# A nanobody against a SnoaL-like protein from Raineyella

The surface this nanobody covers on its target, a SnoaL-like domain-containing protein from Raineyella, combines a helical face, several neighbouring strands, a histidine-bearing loop and the end of the chain. Structures and outcomes here are all computed, so whether one design scores above another is a prediction, with no experiment behind it.

Target sequence: MDISGDLSALFETYSTLLAEGDLDHLARLYVYPAMVIAPHARLVVADQDQTRRFFAGSLKGYAEKGIVASQPAVTWSDQPGRGVAAAYVTFTNLDAEGREVNQEHYCYQLVQIDGWWKIATITPLLA

Starting nanobody: QVQLVESGGGLVQAGGSLRLSCAASGSLSSNSVMGWYRQAPGKERELVAAIQSGGEFTYYADSVKGRFTISRDNAKNTVYLQMNSLKPEDTAVYYCAAFDFIWGEIYWGQGTQVTVSS

Co-folded model of the target and the binder:
Amino acid sequence: MDISGDLSALFETYSTLLAEGDLDHLARLYVYPAMVIAPHARLVVADQDQTRRFFAGSLKGYAEKGIVASQPAVTWSDQPGRGVAAAYVTFTNLDAEGREVNQEHYCYQLVQIDGWWKIATITPLLA
Amino acid sequence: QVQLVESGGGLVQAGGSLRLSCAASGSLSSNSVMGWYRQAPGKERELVAAIQSGGEFTYYADSVKGRFTISRDNAKNTVYLQMNSLKPEDTAVYYCAAFDFIWGEIYWGQGTQVTVSS
């Protein structure tokens, strides 16, 4: 089984939904509760409404910077056990001319629920 | 470049209130989260409350829920922490922080002391 291919498809769907502003379906890509884990924060995301509100704010930030699309790349992945996975993903954010504005880097933990991979934890990778 | 300046700390009796302010200079995206951390002597810095600049997302640590309220004035680029029903356990240096997901950066203020006497 090619876990990298399955996770690449998930994050392509993620980027497409975000670019379209389809936040309802974007929020369904997560399991709840989900958790943002960073050196200075452990934040529980309890439900889809919290996820929708966060990404609504994210879209405003992207628009402010001229970002209209994002291209994901799964740079590393592993499946340490049945129904659990980890991935590093780099998102390249693009302007309307297709030029790179910046990149975002994340580490994810994922779980498989009823055959679908869903995001359970998110770690933003900061400089 | 973003710089954060905290104010509003001080000495207060248990049960009292204080309001902290954090003014940001420079540009933060709407995809940023600003928050307040605190660090008591000999303890790790902990997240107290956070608010997203472009949305309605907020977070509170269990130890402050119902007593502290975070708010934001986007026109002034300022975040506030209203601290009510203060306890001696709230004594710490309070740091403002901003976490910008678009630029992948975290910015810290220099901190403001809050001392709650019994």
């Amino acid at each position: 089984m090619d876990i990298s291919g399955d996770l690449s498809a998930l994050f392509e769907t993620y980027s497409t939904l975000l670019a379209e502003g389809d936040l309802d379906h974007l929020a369904r890509l997560y399991v709840y509760p989900a958790m943002v884990i960073a050196p200075h924060a452990r934040l529980v995301v309890a439900d889809q409404d919290q996820t929708r509100r966060f990404f609504a704010g994210s879209l405003k930030g992207y628009a402010e910077k001229g970002i209209v699309a994002s291209q994901p790349a799964v740079t590393w992945s592993d499946q340490p056990g049945r129904g659990v996975a980890a991935a590093y993903v780099t998102f390249t954010n693009l302007d309307a001319e297709g030029r790179e504005v910046n990149q975002e880097h994340y580490c994810y933990q994922l779980v498989q629920i009823d055959g679908w991979w869903k995001i359970a934890t998110i770690t933003p990778l900061l400089a | 470049q973003v710089q954060l300046v905290e104010s509003g700390g001080g000495l207060v009796q248990a049960g009292g209130s204080l309001r902290l302010s954090c003014a940001a200079s420079g540009s933060l995206s709407s995809n940023s989260v600003m928050g307040w951390y605190r660090q008591a002597p000999g303890k790790e810095r902990e997240l107290v409350a956070a608010i997203q600049s472009g949305g309605e997302f907020t977070y509170y640590a269990d130890s402050v829920k119902g007593r502290f309220t975070i708010s934001r004035d986007n026109a002034k680029n300022t975040v506030y922490l209203q601290m009510n029903s203060l306890k001696p356990e709230d004594t710490a240096v309070y740091y403002c922080a901003a976490f910008d997901f678009i630029w992948g950066e975290i910015y810290w203020g220099q901190g403001t002391q809050v001392t709650v006497s019994s």

Residues are numbered sequentially along each chain, without an antibody numbering scheme. At the outset, the binder's CDR1 and CDR2 loops meet the helix around target Phe54 and Ser58, CDR3 reaches target Pro124 and Leu126, and the framework rests against target His40 and Leu43. Each variant is compared with the parent sequence, the best design so far.

## CDR1 and the flank of CDR3

Ser27Gly, in CDR1, scores below the parent sequence. The serine only grazes target Lys65, yet the variant cannot be placed on the target with confidence. So faint a contact explains little, though glycine may loosen the loop.

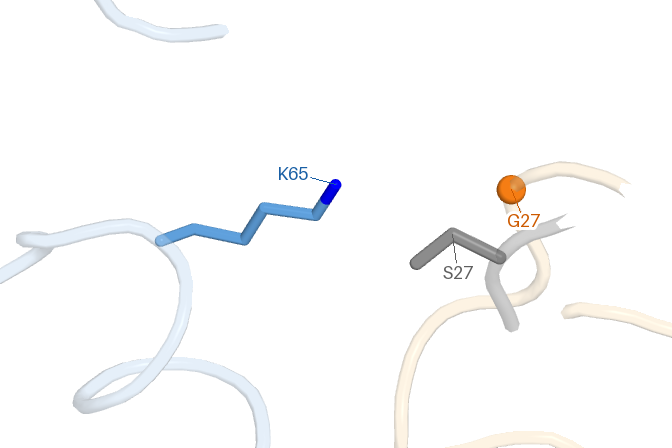
Ser27Gly near target Lys65, with the old side chain in gray, the new one in orange and target residues in blue. Dashes in these pictures mark polar contacts in a single prediction; the text follows the consensus of the predictions, so the two can differ.

Ile106Leu, in CDR3, also scores below the parent. The isoleucine lies against target His40, and with leucine the model finds no reliable pose. The contacts do not show why simply moving a side-chain branch should matter here.

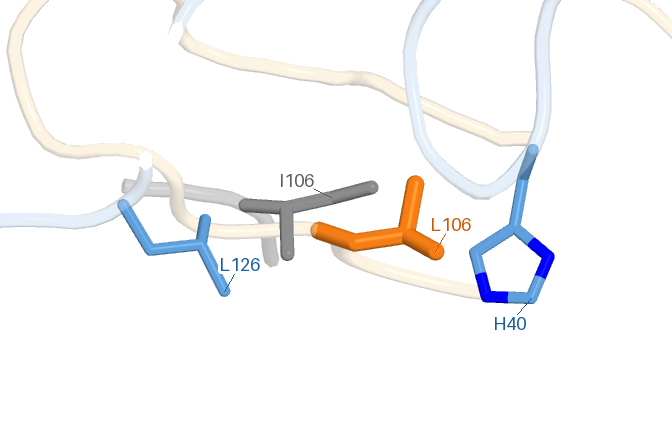
Ile106Leu with target His40 and Leu126.

Combining Asn31Asp in CDR1, Glu56Asp in CDR2, and Trp103Phe and Gly104Thr in CDR3 gives a variant that scores above the parent and replaces it. The binder shifts its pose. Residue 31 trades a hydrogen bond to target Ser58 for contact with Gly61 and a salt bridge to Lys65. Asp56 settles against target Arg53, which the glutamate only brushed.

Phe103 meets target Ala41 and Leu43, where tryptophan had no stable partner. Thr104 gives up glycine's backbone hydrogen bond to target Ala127 and leans on Pro124 and Leu126. Elsewhere, binder Ser30 gains a hydrogen bond to target Glu64, while binder Phe99 and Phe101 leave target Pro124. Acids plausibly suit the helix's basic residues, but no single mutation can take the credit.

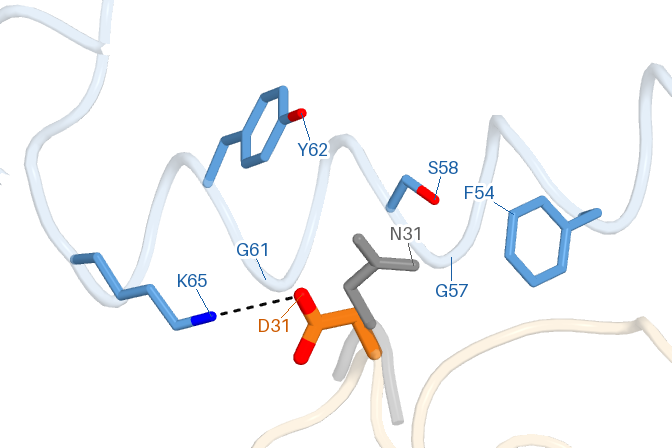
Asn31Asp beside target Ser58, Gly61, Tyr62 and Lys65.

## The loops facing the helix and strands

Ser29Leu in CDR1 with Phe57His in CDR2 scores far below the new parent, and no convincing pose emerges. Ser29 was only just within reach of target Glu64 and Lys65, while Phe57 rested on target Phe54. Either a greasy leucine beside charged residues or a more polar ring at an aromatic contact could be responsible.

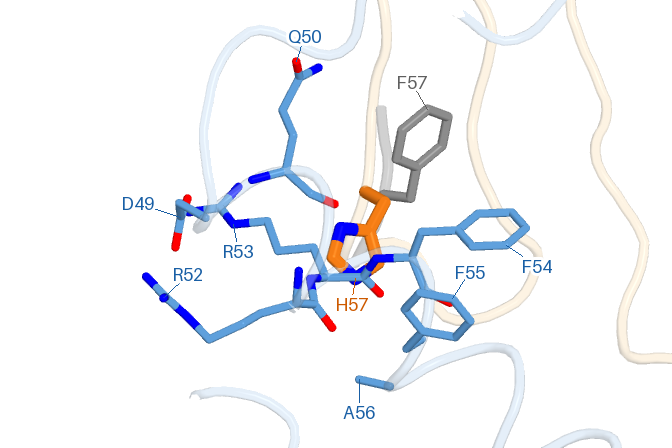
Phe57His, laid onto the parent's pose, near target Gln50, Arg53 and Phe54.

A variant carrying Gln52His in CDR2 and Ile102Arg, Thr104Arg and Ile106Leu in CDR3 falls far below the parent. Its placement is uncertain. In the parent, Gln52 hydrogen-bonds to the backbone of target Phe54, Ile102 touches target Tyr106 and Pro124, Thr104 touches target Pro124 and Leu126, and Ile106 meets target His40. Two long, charged arginines seem ill suited to that largely nonpolar patch, although losing the glutamine may matter as much.

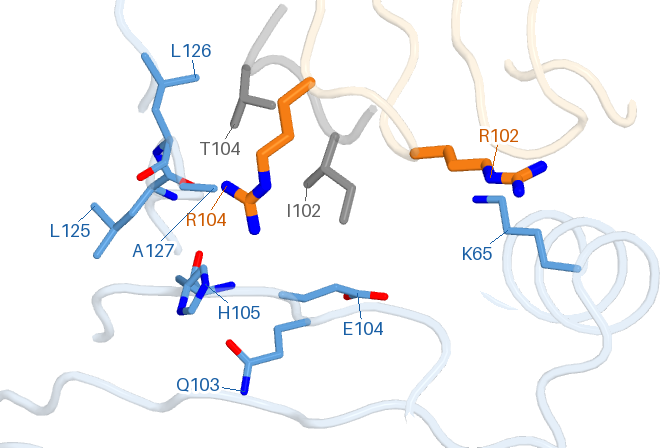
Thr104Arg and Ile102Arg, laid onto the parent's pose, near target Lys65, Glu104, Leu126 and Ala127.

Pairing Gly54Asn in CDR2 with Ile102Val likewise scores far below the parent, leaving no dependable pose. The backbone of binder Gly54 had a hydrogen bond to target Lys60, and a side chain might crowd that close approach. Valine also offers less surface to target Tyr106 and Pro124. The two effects cannot be separated.

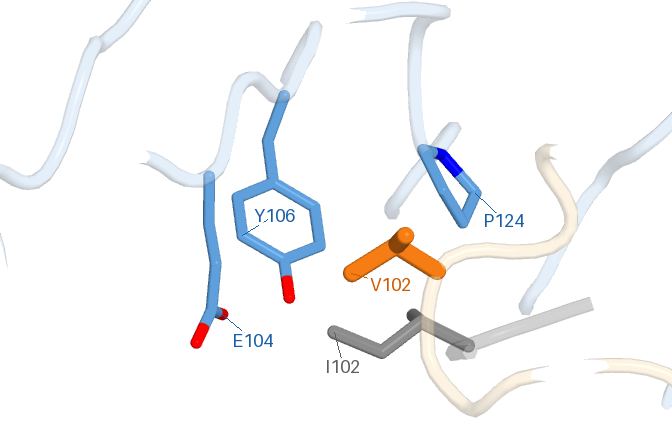
Ile102Val with target Glu104, Tyr106 and Pro124.

## The ends of CDR3 and the neighbouring loops

Phe99Asp, at the start of CDR3, scores above the parent and is carried forward. The phenylalanine makes only a glancing contact with target His40, and the aspartate makes no lasting contact at all. The ring appears dispensable in this pose, but no new interaction accounts for the gain.

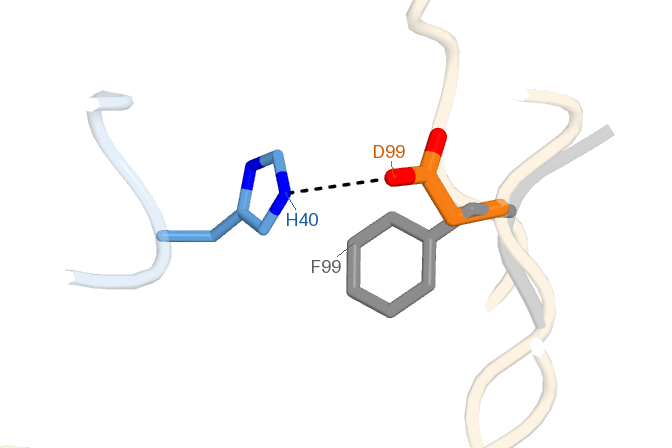
Phe99Asp near target His40.

On this background, Ile106Leu scores about level with the parent and is not adopted. Both side chains lie against target His40. The same mutation scored below the starting design, so its effect apparently depends on the surrounding sequence and pose.

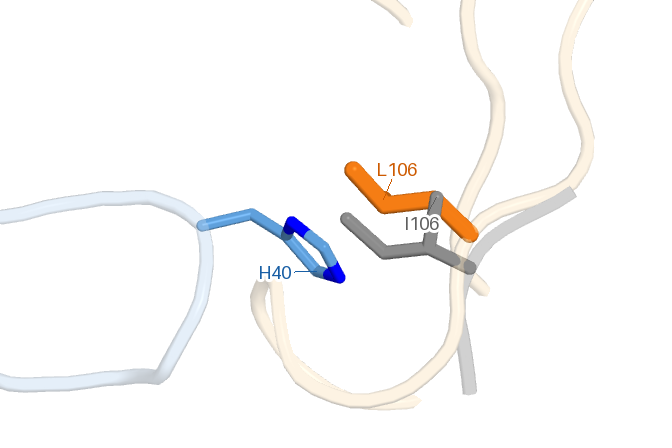
Ile106Leu beside target His40.

Asp56Tyr, in CDR2, drops far below the parent. The aspartate sits against target Arg53, whereas the tyrosine variant has no trustworthy pose. This single mutation suggests that a small acid suits the arginine's neighbourhood better than a bulky ring, whether through charge, size or both.

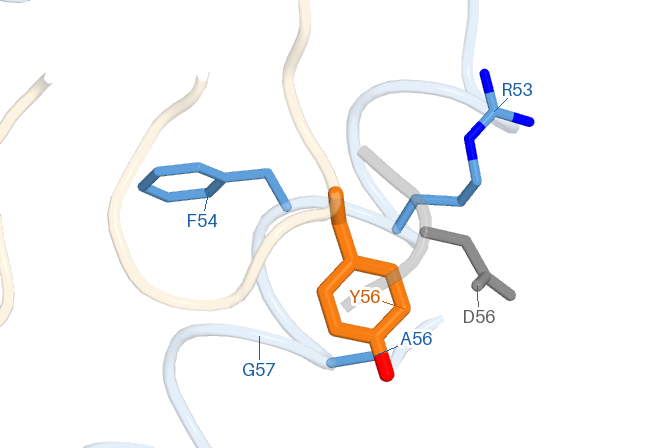
Asp56Tyr with target Arg53, Phe54, Ala56 and Gly57.

Val33Trp in CDR1, Gln52Ser and Phe57Trp in CDR2, and Thr104Phe in CDR3 together score far below the parent. The model cannot settle on a pose. Val33 had no consistent partner, but Gln52 bonded to the target helix, Phe57 covered target Gln50, Arg53 and Phe54, and Thr104 touched target Pro124. Three enlarged side chains may overfill the interface, while serine is probably too short to keep the glutamine's bond.

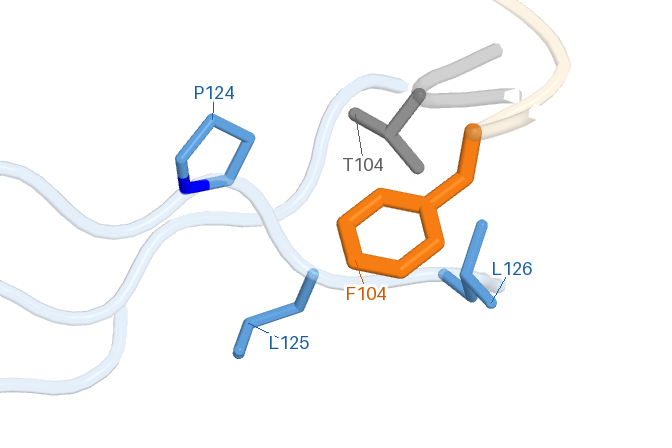
Thr104Phe, laid onto the parent's pose, near target Pro124, Leu125 and Leu126.

With Met34Thr, in CDR1, the variant scores above the parent and takes its place. Neither side chain touches the target consistently, so contacts offer no explanation. This position usually points into the nanobody's core, and an indirect effect on the loops is possible.

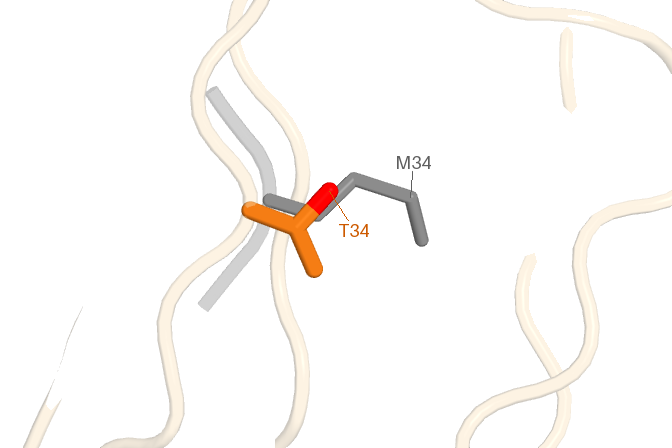
Met34Thr, with no target residue close enough to be drawn.

Ile106Gln scores above that parent and is kept in turn. Where isoleucine touched target His40, glutamine lies against target Leu126. Binder Arg45 now meets the histidine, binder Leu47 forms a backbone-to-backbone hydrogen bond with it, and binder Thr104 gains contact with target Pro124. Unlike leucine, glutamine may let the framework seat more closely on the histidine's loop.

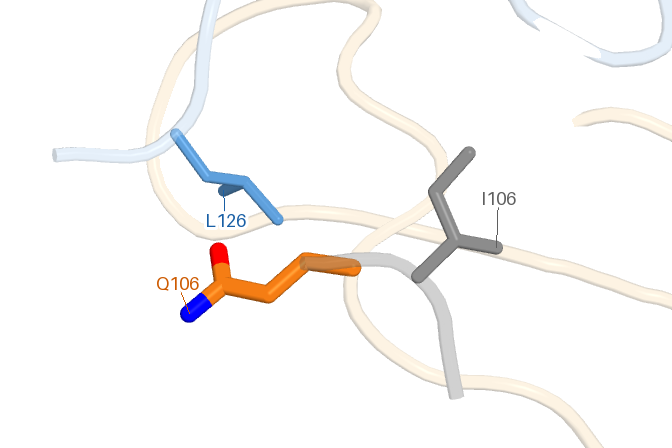
Ile106Gln near target Leu126, with the old binder laid onto the new pose.

## The CDR2 turn and the body of CDR3

Gly54Ser scores below the parent. In this parent the glycine just skims target Gly57 and Lys60. Serine presses against target Gly57, while far away binder Phe103 loses contact with target Ala38. An added contact evidently need not help. Taken with the earlier asparagine variant, this suggests that the turn is best left without a side chain.

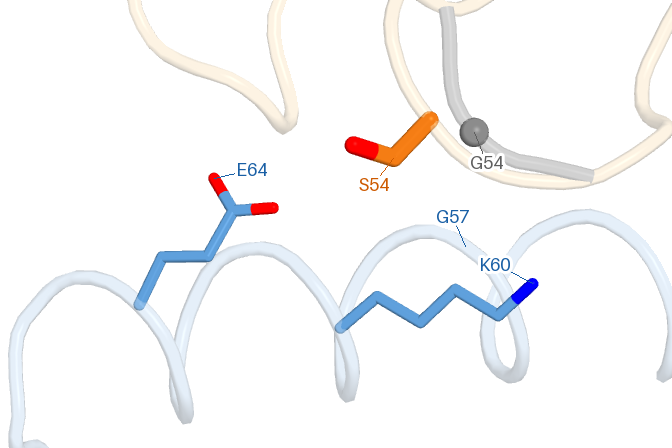
Gly54Ser with target Gly57, Lys60 and Glu64.

Asp99Phe with Thr104Gly, which restores two starting residues, scores above the parent and becomes the new parent sequence. Phe99 rests on target Leu126, where aspartate had no steady partner. Gly104 exchanges threonine's contacts with target Pro124 and Leu126 for the backbone hydrogen bond to Ala127.

Target Lys65 gains a hydrogen bond from binder Ser29 and a salt bridge from binder Asp100. Binder Phe101 moves from target Glu104 back to Pro124, while contacts of binder Asp31 with target Ser58 and binder Leu47 with target Leu43 lapse. Phenylalanine at 99 may be useful only when CDR3 offers it a nonpolar partner, though its share of the gain is not isolated.

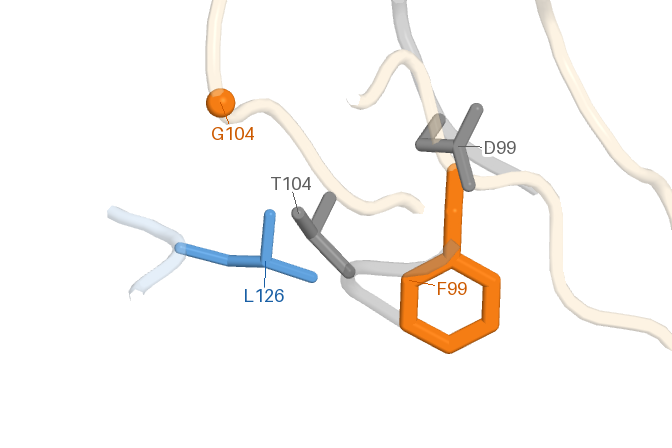
Thr104Gly and Asp99Phe near target Leu126, with the old binder laid onto the new pose.

The combination of Asp31Asn, Phe99Gly, Ile102Phe and Gly104Thr scores below the parent. The pose shifts, and Asn31 forms hydrogen bonds with target Ser58, Glu104 and Tyr106 in place of the Lys65 salt bridge. In the parent, Ile102 by now lies against target Gly61, Tyr62 and Lys65 and bonds through its backbone to target Asn102. Phe102 instead occupies a nonpolar patch that includes target Val36, Phe54 and Pro124.

Gly99 loses target Leu126, and Thr104 again swaps the Ala127 bond for side-chain packing. Hydrogen bonds from binder Ser29, Ser30 and Gly54 to the helix also disappear. The new contacts apparently fail to repay these losses.

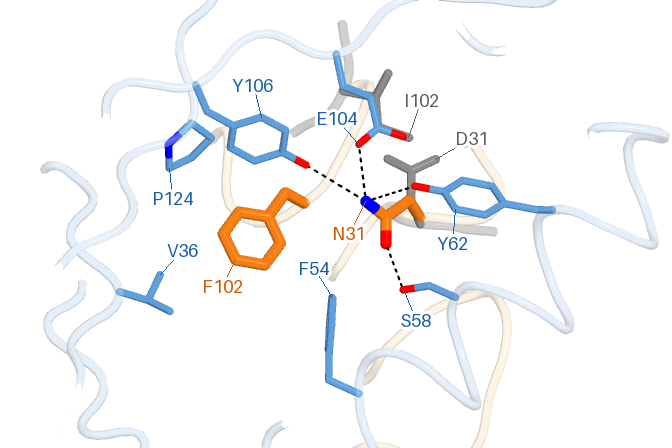
Ile102Phe and Asp31Asn among target Val36, Phe54, Ser58, Glu104 and Tyr106, with the old binder laid onto the new pose.

Ser30His, Tyr59Met, Ile102Val and Phe103Tyr, spread over all three loops, together score far below the parent. Most contacts survive: His30 still engages target Lys60 and Glu64, Met59 meets target Leu43, and Tyr103 meets target Lys65 and Asn102. Val102 no longer reaches target Gly61, binder Phe57 loses target Gln50, and binder Leu47 regains target Leu43. Such modest changes do not explain so large a drop.

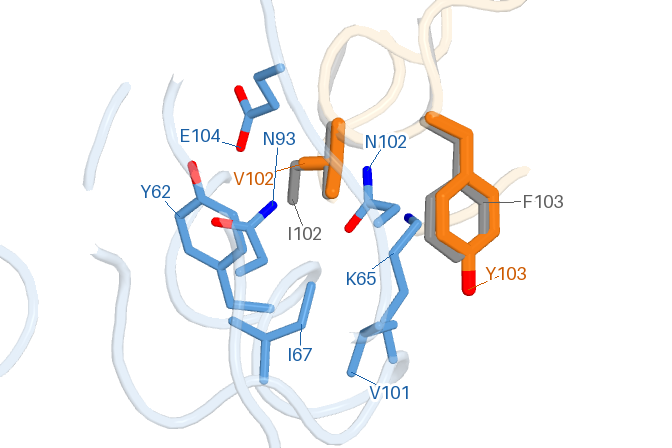
Ile102Val and Phe103Tyr with target Tyr62, Lys65 and Asn102.

## The whole interface

The best design is the variant produced by Asp99Phe and Thr104Gly. It scores far above the start, has a confidently predicted interface, and retains Asn31Asp, Met34Thr, Glu56Asp, Trp103Phe and Ile106Gln.

Final nanobody: QVQLVESGGGLVQAGGSLRLSCAASGSLSSDSVTGWYRQAPGKERELVAAIQSGGDFTYYADSVKGRFTISRDNAKNTVYLQMNSLKPEDTAVYYCAAFDFIFGEQYWGQGTQVTVSS

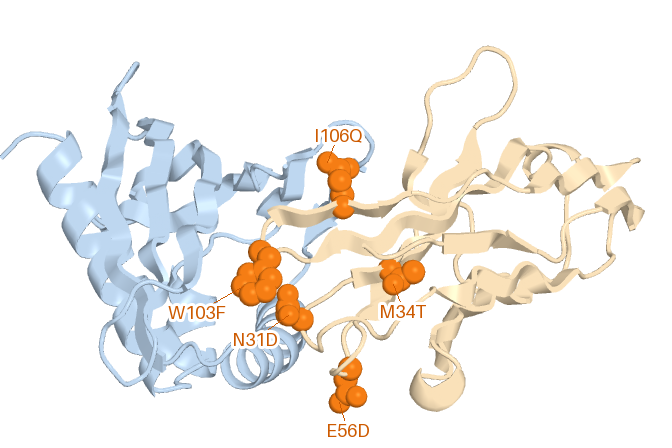
The final complex, with the target in pale blue, the binder in pale orange and side chains that differ from the start as orange spheres.

Along the target's helix, the predictions favor small polar and acidic partners. Binder Asp31, Asp100 and Ser29 surround target Lys65, Ser30 bonds to target Glu64, and Asp56 sits by target Arg53. Binder Gln52 and Phe57 supply a hydrogen bond and an aromatic surface for target Phe54, while Gly54 allows a close approach to target Lys60.

In CDR3, the favored arrangement places Phe99 and Phe101 on the target's nonpolar Pro124 and Leu126 patch, with Gly104 bonded to the target's terminal backbone. Binder Ile102 and Phe103 lie between target Lys65 and Asn102, and the framework holds target His40. Threonine at binder position 34 and glutamine at 106 are also preferred, perhaps indirectly, since neither has a steady contact in the final model.

The clearest changes to avoid in the binder are tyrosine at 56, serine at 54 and glycine at 27. Arginines in CDR3, valine at 102 and several bulky rings at once also look unfavorable in the predictions, although they were tested only alongside other mutations.